Interviewer: How does a nanobody grip a site where a small nonpolar patch lies among charged side chains and exposed backbone? Covering the patch sheds water, but any polar group buried along with it needs a new partner.

The target is a bacterial CoA-binding protein: MSDKRQRVVVVGASPNPERYSNRAMRMLLEHGHEAIPVHPAVAQIEGVPACKSLAEVSGPVDTATLYVSPIRSSAMQEELLKLKPQRVIFNPGAENPALRDALESADIKTIEACTLVMLRTKQF

The starting nanobody is: QVQLQESGGGLVAAGGSLRLSCAASGNTARIQAFGWYRQAPGKERELVASIITETLPYYADSVKGRFTISRDNAKNTVYLAMASLKPEDTAVYYCAAFKAPGESDTSSLGDPLEYWGQGTQVTVSS

Predicted starting complex, target first:
């Protein structure tokens, strides 16, 4: 358990407050983390400018949390490897065993868990 | 809905041990984590220990080395083994369960994600 503030990329962040990826943005910010939304079309989410792709994210990333389908995350594999986050979280419905294996082979830690639950239980 | 029932509280002398249990029933699918919280009189509720699938347990600094959280998924039960109890551990202890949302759920269409027990009193006498 770390009190360290993290730089977090939310892949598949949503501007819709009914979506759990939007709730994740809000909860990350409430916990004092830097939350960087990645969304292909929307300019900002929860007051934070969105990156259109992982390639637009600059600087070191502690965690990338995935809220996208396996088809979409497989298409992002090279971008994730270049980003080299310290950790990747596969949220419910985002599980991708092939991507997990590729990331772990490159010494990127992975976890299959709900980001909201990890924040609530101090496991983030 | 998930129902949580704590048991195992009581009065114990300082230095003693207790083991709390929390049984989950109802719609227990997708419970991803359990937590034990406590609330002493006049204080805010605080997280004591939690356990999530595929990670190490979390412990608050005040209980590290004295408390152990564990779960038995077959029984949908979480435990808190408390050793070397101090008067400062006196509190109502609450079990909580945290569900992961379903794939098609939204915050307005899914079940509540957090569920709480009614609490069990632990009193540590000096």
């Amino acid at each position: 358990m770390s009190d360290k503030r993290q730089r977090v990329v939310v892949v598949g962040a949503s501007p819709n407050p009914e979506r759990y990826s939007n709730r994740a943005m809000r909860m990350l910010l409430e916990h004092g983390h830097e939350a960087i939304p990645v969304h292909p079309a929307v300019a900002q989410i929860e007051g934070v400018p969105a990156c259109k792709s992982l390639a637009e994210v600059s600087g070191p990333v502690d965690t990338a949390t995935l809220y996208v389908s396996p088809i979409r995350s497989s298409a992002m594999q090279e971008e994730l490897l270049k980003l080299k986050p310290q950790r990747v979280i596969f949220n419910p419905g985002a599980e991708n065993p092939a991507l997990r294996d590729a990331l772990e082979s490159a010494d990127i830690k992975t976890i299959e868990a709900c980001t909201l639950v990890m924040l609530r239980t101090k496991q983030f | 809905q998930v129902q949580l029932q704590e048991s195992g509280g009581g009065l114990v002398a300082a230095g003693g041990s207790l083991r709390l249990s929390c049984a989950a029933s109802g719609n227990t699918a997708r419970i991803q984590a359990f937590g034990w919280y406590r609330q002493a009189p006049g204080k805010e509720r605080e997280l004591v220990a939690s356990i999530i699938t595929e990670t190490l347990p979390y412990y608050a600094d005040s209980v590290k080395g004295r408390f152990t959280i564990s779960r038995d998924n077959a029984k949908n039960t979480v435990y808190l083994a408390m050793a070397s109890l101090k008067p400062e551990d006196t509190a109502v202890y609450y079990c909580a369960a945290f569900k992961a949302p379903g794939e098609s759920d939204t915050s307005s269409l899914g079940d509540p994600l957090e569920y709480w027990g009614q609490g069990t009193q632990v009193t540590v006498s000096s």

Designer: Every structure and binding effect I describe is computed, and none is measured. Numbering runs sequentially along each chain, without an antibody scheme.

Of the three binding loops, CDR1 places Gln32 against the target's Ala113 and Cys114, while CDR2 meets the target's Met118 and its Thr121 to Gln123 stretch. CDR3 rests Phe98 on the target's Val117, Arg120 and Thr121, then reaches toward its Tyr20. This design is the first incumbent, the best so far, and each candidate is built on the current incumbent and compared with it.

Interviewer: What comes of P112D/L113F in CDR3?

Designer: Predicted affinity is lower. Leu113 lies against the target's Tyr20, whereas phenylalanine turns to its Leu116, Val117 and Arg120. Binder Glu114 also loses its packing against Arg120. Position 112 has no steady contact either way. Leaving Tyr20 may be costly, though the two swaps aren't separated here.

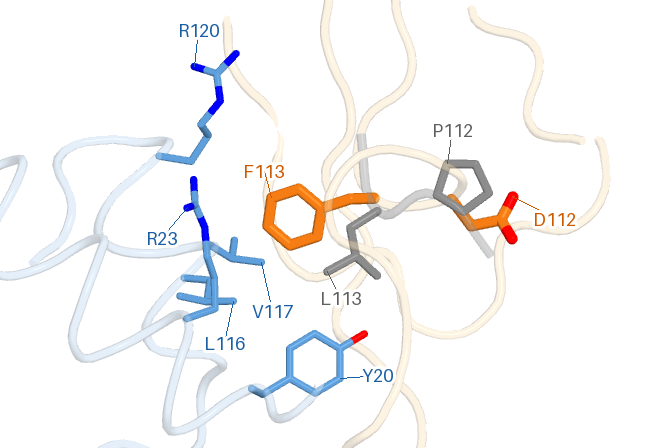
P112D/L113F is shown near target Tyr20, Leu116, Val117 and Arg120, with old side chains gray, new ones orange and target residues blue. Each close-up shows one of several predicted models, with close polar atoms joined by dashes; the text goes by what most predictions agree on, which may be fewer bonds.

Interviewer: And E54P/E114D, in CDR2 and CDR3?

Designer: This candidate is inferior by the score. Proline removes a negative charge near the target's Glu112, and Asp114 keeps the salt bridge to target Arg120 but no longer nestles against it. The shorter reach, or proline's backbone constraint, could outweigh any relief from repulsion.

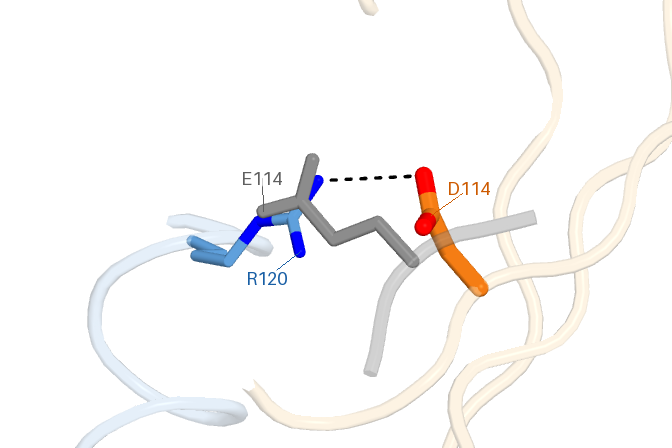
E114D is shown with target Arg120.

Interviewer: What about reversing a CDR3 charge with E103R?

Designer: Predicted affinity is about the same, so the incumbent stays. Glu103 sits on the target's Gly93, near the like charge of its Glu95. Arginine removes that repulsion but only grazes target Pro92, while binder Ser108 gains a hydrogen bond to target Arg23. Gains and losses may cancel.

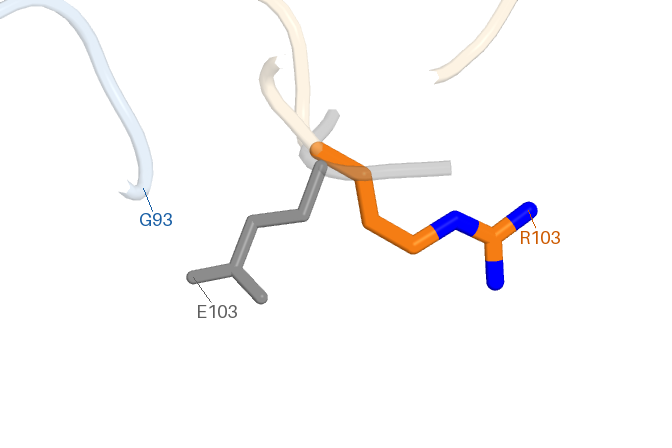
E103R appears beside target Gly93.

Interviewer: And the neutral swap, E103Q?

Designer: It is roughly level by the score. Glutamine drops the charge but only brushes the target's Pro92 and Gly93. Removing this acid is apparently insufficient by itself.

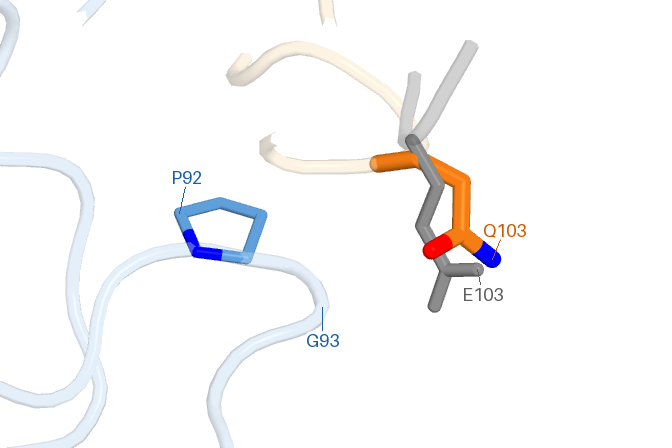
E103Q is drawn with target Pro92 and Gly93.

Interviewer: How does A100V/P101S fare, earlier in that loop?

Designer: It is expected to be a weaker binder. Valine sits more firmly on target Pro92 than alanine does, but Ser101 trades proline's packing against target Tyr20 and Cys114 for a backbone hydrogen bond to Tyr20. Binder Leu113 leaves that ring too. New contacts, including a salt bridge from binder Asp111 to target Arg23, seem not to compensate.

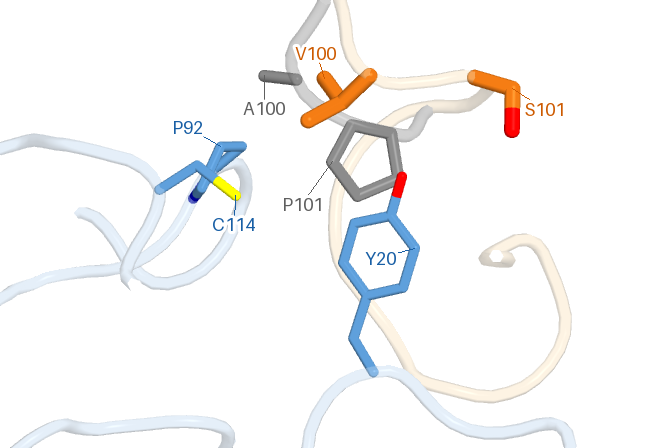
A100V/P101S is shown among target Tyr20, Pro92 and Cys114.

Interviewer: What does L56I/Y58N do in CDR2?

Designer: It gives lower predicted affinity. Position 56 loses its backbone hydrogen bond to target Gln123. Asn58 bonds to the backbone of target Lys122 and touches Gln123, but gives up tyrosine's packing against the target's Met1 and Lys122. Either loss could matter.

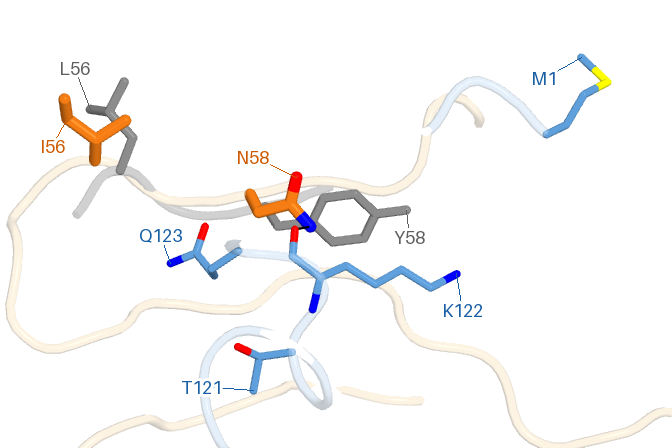
L56I/Y58N appears with target Met1, Thr121, Lys122 and Gln123.

Interviewer: Back in CDR3, what about G102H/E103R?

Designer: Predicted affinity is higher, and this becomes the incumbent. Gly102 has no steady contact, and both new side chains only skim the target's Pro92 and Gly93. The gains lie nearby: binder Pro101 meets Pro92, and binder Ser104 rests on target Tyr67 and forms a backbone-to-backbone hydrogen bond with Pro92. Since E103R alone changes little, I infer that histidine, alone or with arginine, helps reposition the loop.

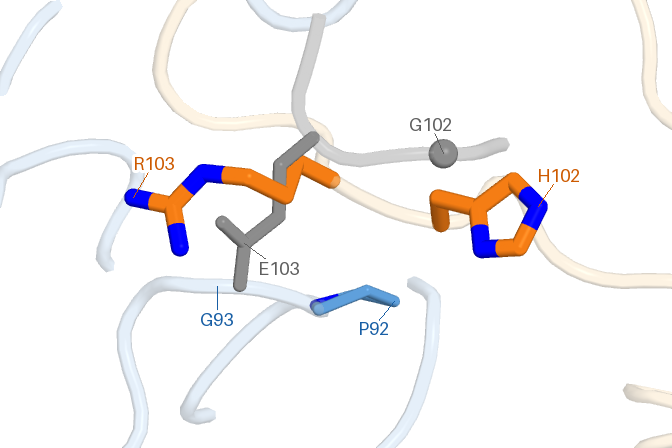
G102H/E103R is drawn beside target Pro92 and Gly93.

Interviewer: What happens with Y58Q in CDR2?

Designer: The candidate is expected to be a weaker binder. Tyrosine lies against the target's Lys122, whereas glutamine settles on its Gln123. An aromatic ring can cover lysine's hydrocarbon stem, and losing that cover would fit both the asparagine and glutamine results.

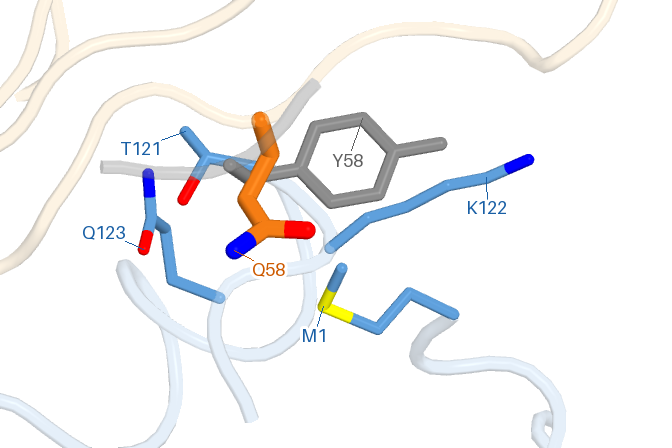
Y58Q is shown with target Thr121, Lys122 and Gln123.

Interviewer: And L56H/D105Q, spanning CDR2 and CDR3?

Designer: Predicted affinity hardly moves, and neither swap is kept. His56 preserves the bond to target Gln123, which uses the binder's backbone. Where Asp105 makes only faint contact, glutamine packs against target Tyr67 and Gly93, with hydrogen bonds to target Arg19 and Gly93. Those bonds may merely replace ones to water.

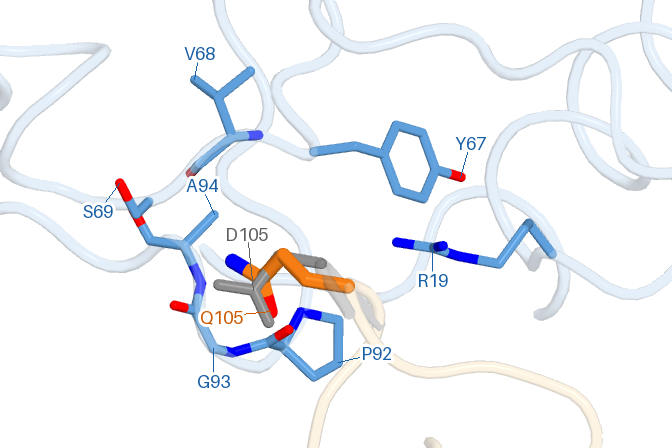
D105Q appears among target Arg19, Tyr67, Pro92 and Gly93.

Interviewer: What about Q32Y/S50D, in CDR1 and CDR2?

Designer: It is far inferior by the score. In the incumbent, Gln32 hydrogen-bonds to the backbone of target Cys114, and Ser50 to that of target Thr121. The candidate cannot be placed reliably, so its contacts are unknown. Tyrosine might crowd the site, and aspartate cannot donate a hydrogen bond as serine's hydroxyl can.

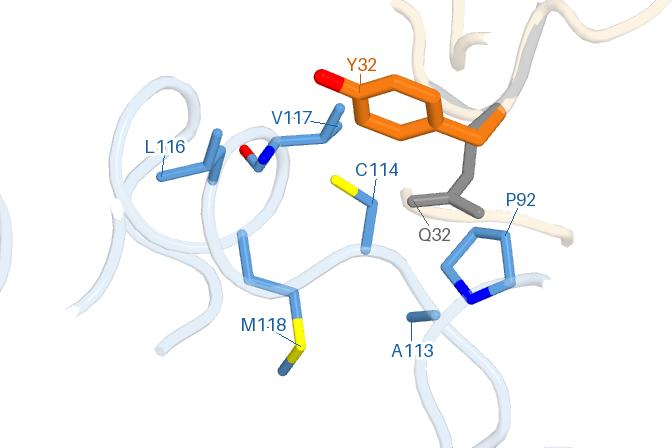
Q32Y, laid onto the incumbent's pose, is shown with target Ala113, Cys114 and Val117.

Interviewer: How does CDR3 respond to P101G?

Designer: The score shows a near tie, so proline stays. Glycine loosens contact with the target's Tyr20, Pro92 and Cys114, and binder Ser104 loses its bonds to Pro92. However, binder His102 settles onto target Pro92 and Gly93, and binder Arg103 bonds to the backbone of target Tyr67. A more flexible loop may find an equivalent fit.

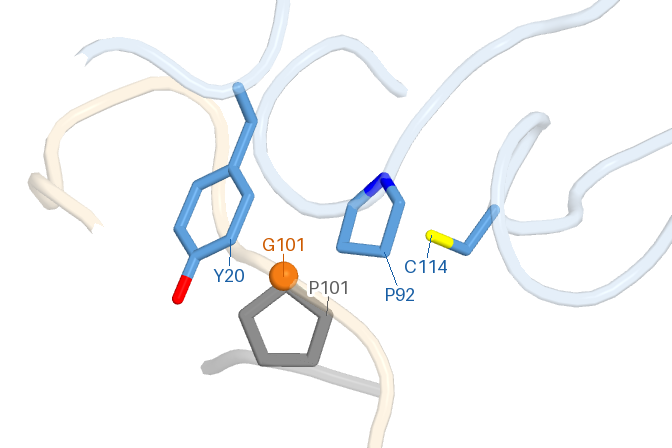
P101G is drawn with target Tyr20, Pro92 and Cys114.

Interviewer: And S50D/S104Y, in CDR2 and CDR3?

Designer: Predicted affinity is much lower, with no dependable pose. Both serines fit closely in the incumbent, Ser50 bonding to the target's backbone at Thr121 and Ser104 at Pro92. S50D is common to both unplaceable candidates, which makes it suspect, but each also introduces a bulky tyrosine.

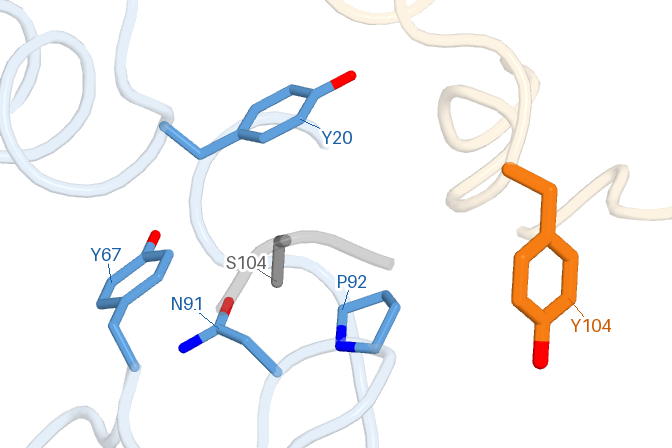
S104Y, laid onto the incumbent's pose, appears with target Tyr20, Tyr67 and Pro92.

Interviewer: What does I52L/P112D do in those same loops?

Designer: This one is expected to be a stronger binder, and both swaps carry forward. Leucine covers the target's Met118 and Gln123 just as isoleucine does, and position 112 still has no lasting contact. The contacts don't explain the gain or say which swap supplies it.

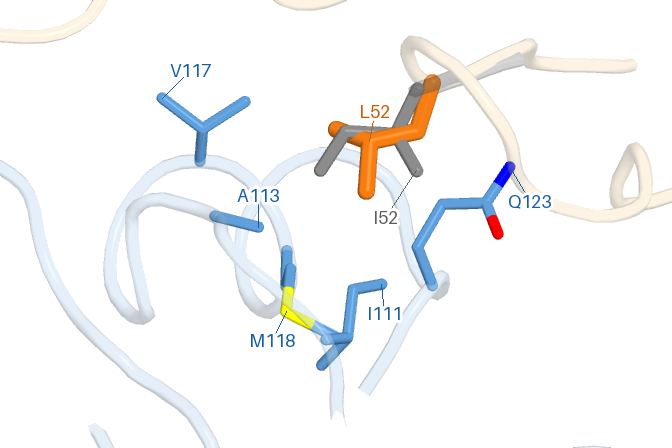
I52L is shown near target Ala113, Met118 and Gln123.

Interviewer: What about F98D/P101M in CDR3?

Designer: It is expected to be a far weaker binder. Phe98 spans the target's Val117, Arg120 and Thr121, while aspartate reaches only Val117. Met101 keeps target Tyr20 but loses Pro92 and Cys114, and binder Ser104 loses packing as well. Putting a charge on a largely nonpolar surface is a plausible cause, though methionine may contribute.

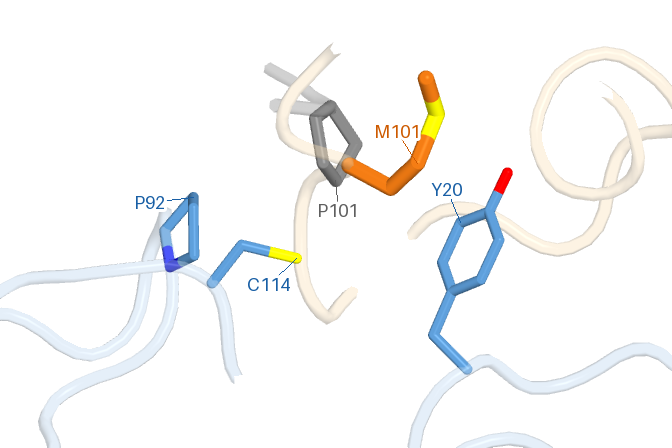
P101M appears beside target Tyr20, Pro92 and Cys114.

Interviewer: And T53N in CDR2?

Designer: It is superior by the score and becomes the incumbent. Threonine has no stable contact, whereas asparagine hydrogen-bonds to the backbone of target Glu112. Neighbouring Leu52 also gains packing against target Ala113. This swap stands alone, so it earns the credit, probably because its amide reaches farther than threonine's hydroxyl.

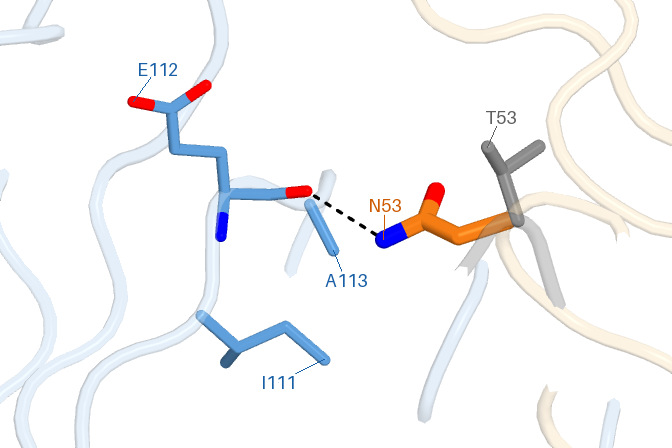
T53N is drawn with target Ile111, Glu112 and Ala113.

Interviewer: What comes of P57F/S107R, in CDR2 and CDR3?

Designer: Predicted affinity is essentially unchanged, so the incumbent holds. Either residue at 57 only grazes target Gln123. Arg107 turns serine's light touch on target Glu18 into a salt bridge, but binder Leu109 slips off Glu18 and binder Leu52 off target Ala113. Lost packing may offset the charge pair.

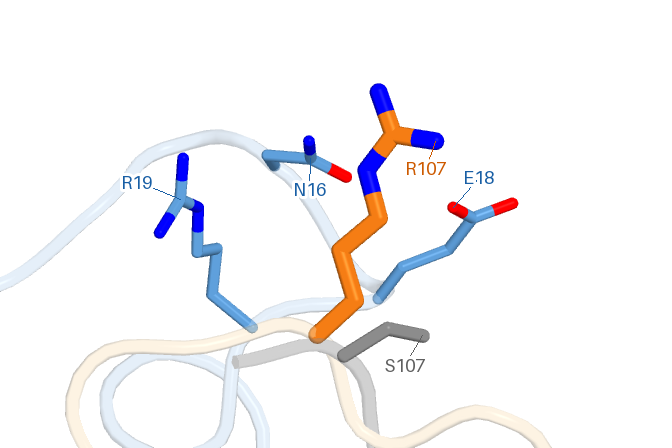
S107R is shown with target Asn16, Glu18 and Arg19.

Interviewer: Which design comes out best overall?

Designer: The one carrying I52L/T53N/G102H/E103R/P112D. Its predicted affinity is much higher than the starting design's, and its interface is modelled with confidence.

Its sequence is: QVQLQESGGGLVAAGGSLRLSCAASGNTARIQAFGWYRQAPGKERELVASILNETLPYYADSVKGRFTISRDNAKNTVYLAMASLKPEDTAVYYCAAFKAPHRSDTSSLGDDLEYWGQGTQVTVSS

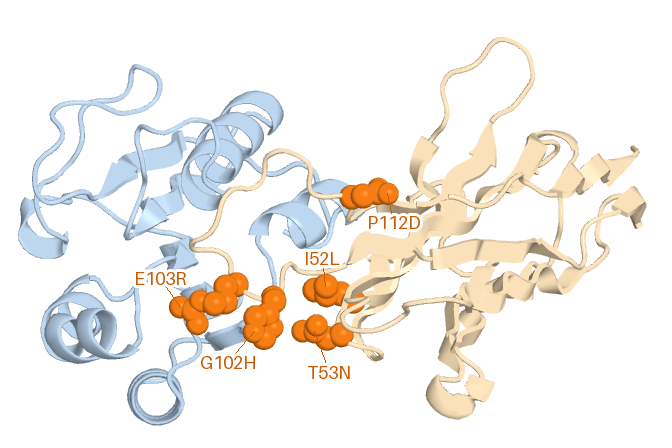
The whole final complex is shown with the target pale blue, the binder pale orange and side chains that differ from the start as orange spheres.

Interviewer: So what does this target want from a binder?

Designer: The predictions favor nonpolar cover surrounded by hydrogen bonds to the target's backbone. The binder supplies that cover with aromatic Phe98 over the target's Val117 to Thr121 surface, aliphatic Leu52 on its Met118, aromatic Tyr58 along its Lys122, and Leu113 against its Tyr20. Pro101 also covers Tyr20, although glycine is tolerated there.

For the hydrogen bonds, they favor neutral polar residues: binder Gln32, Ser50, Asn53 and Ser104 meet the target's backbone at Cys114, Thr121, Glu112 and Pro92, respectively. Binder Glu114 adds a salt bridge to target Arg120, and the His102 and Arg103 pair appears to help through loop shape.

They disfavor trading the ring at 58 for an amide. With less certainty, because those swaps come in pairs, they also disfavor acids at 50 or 98, tyrosine at 32 or 104, and moving position 113 away from target Tyr20. An added salt bridge brings no predicted gain here when existing packing is lost along with it.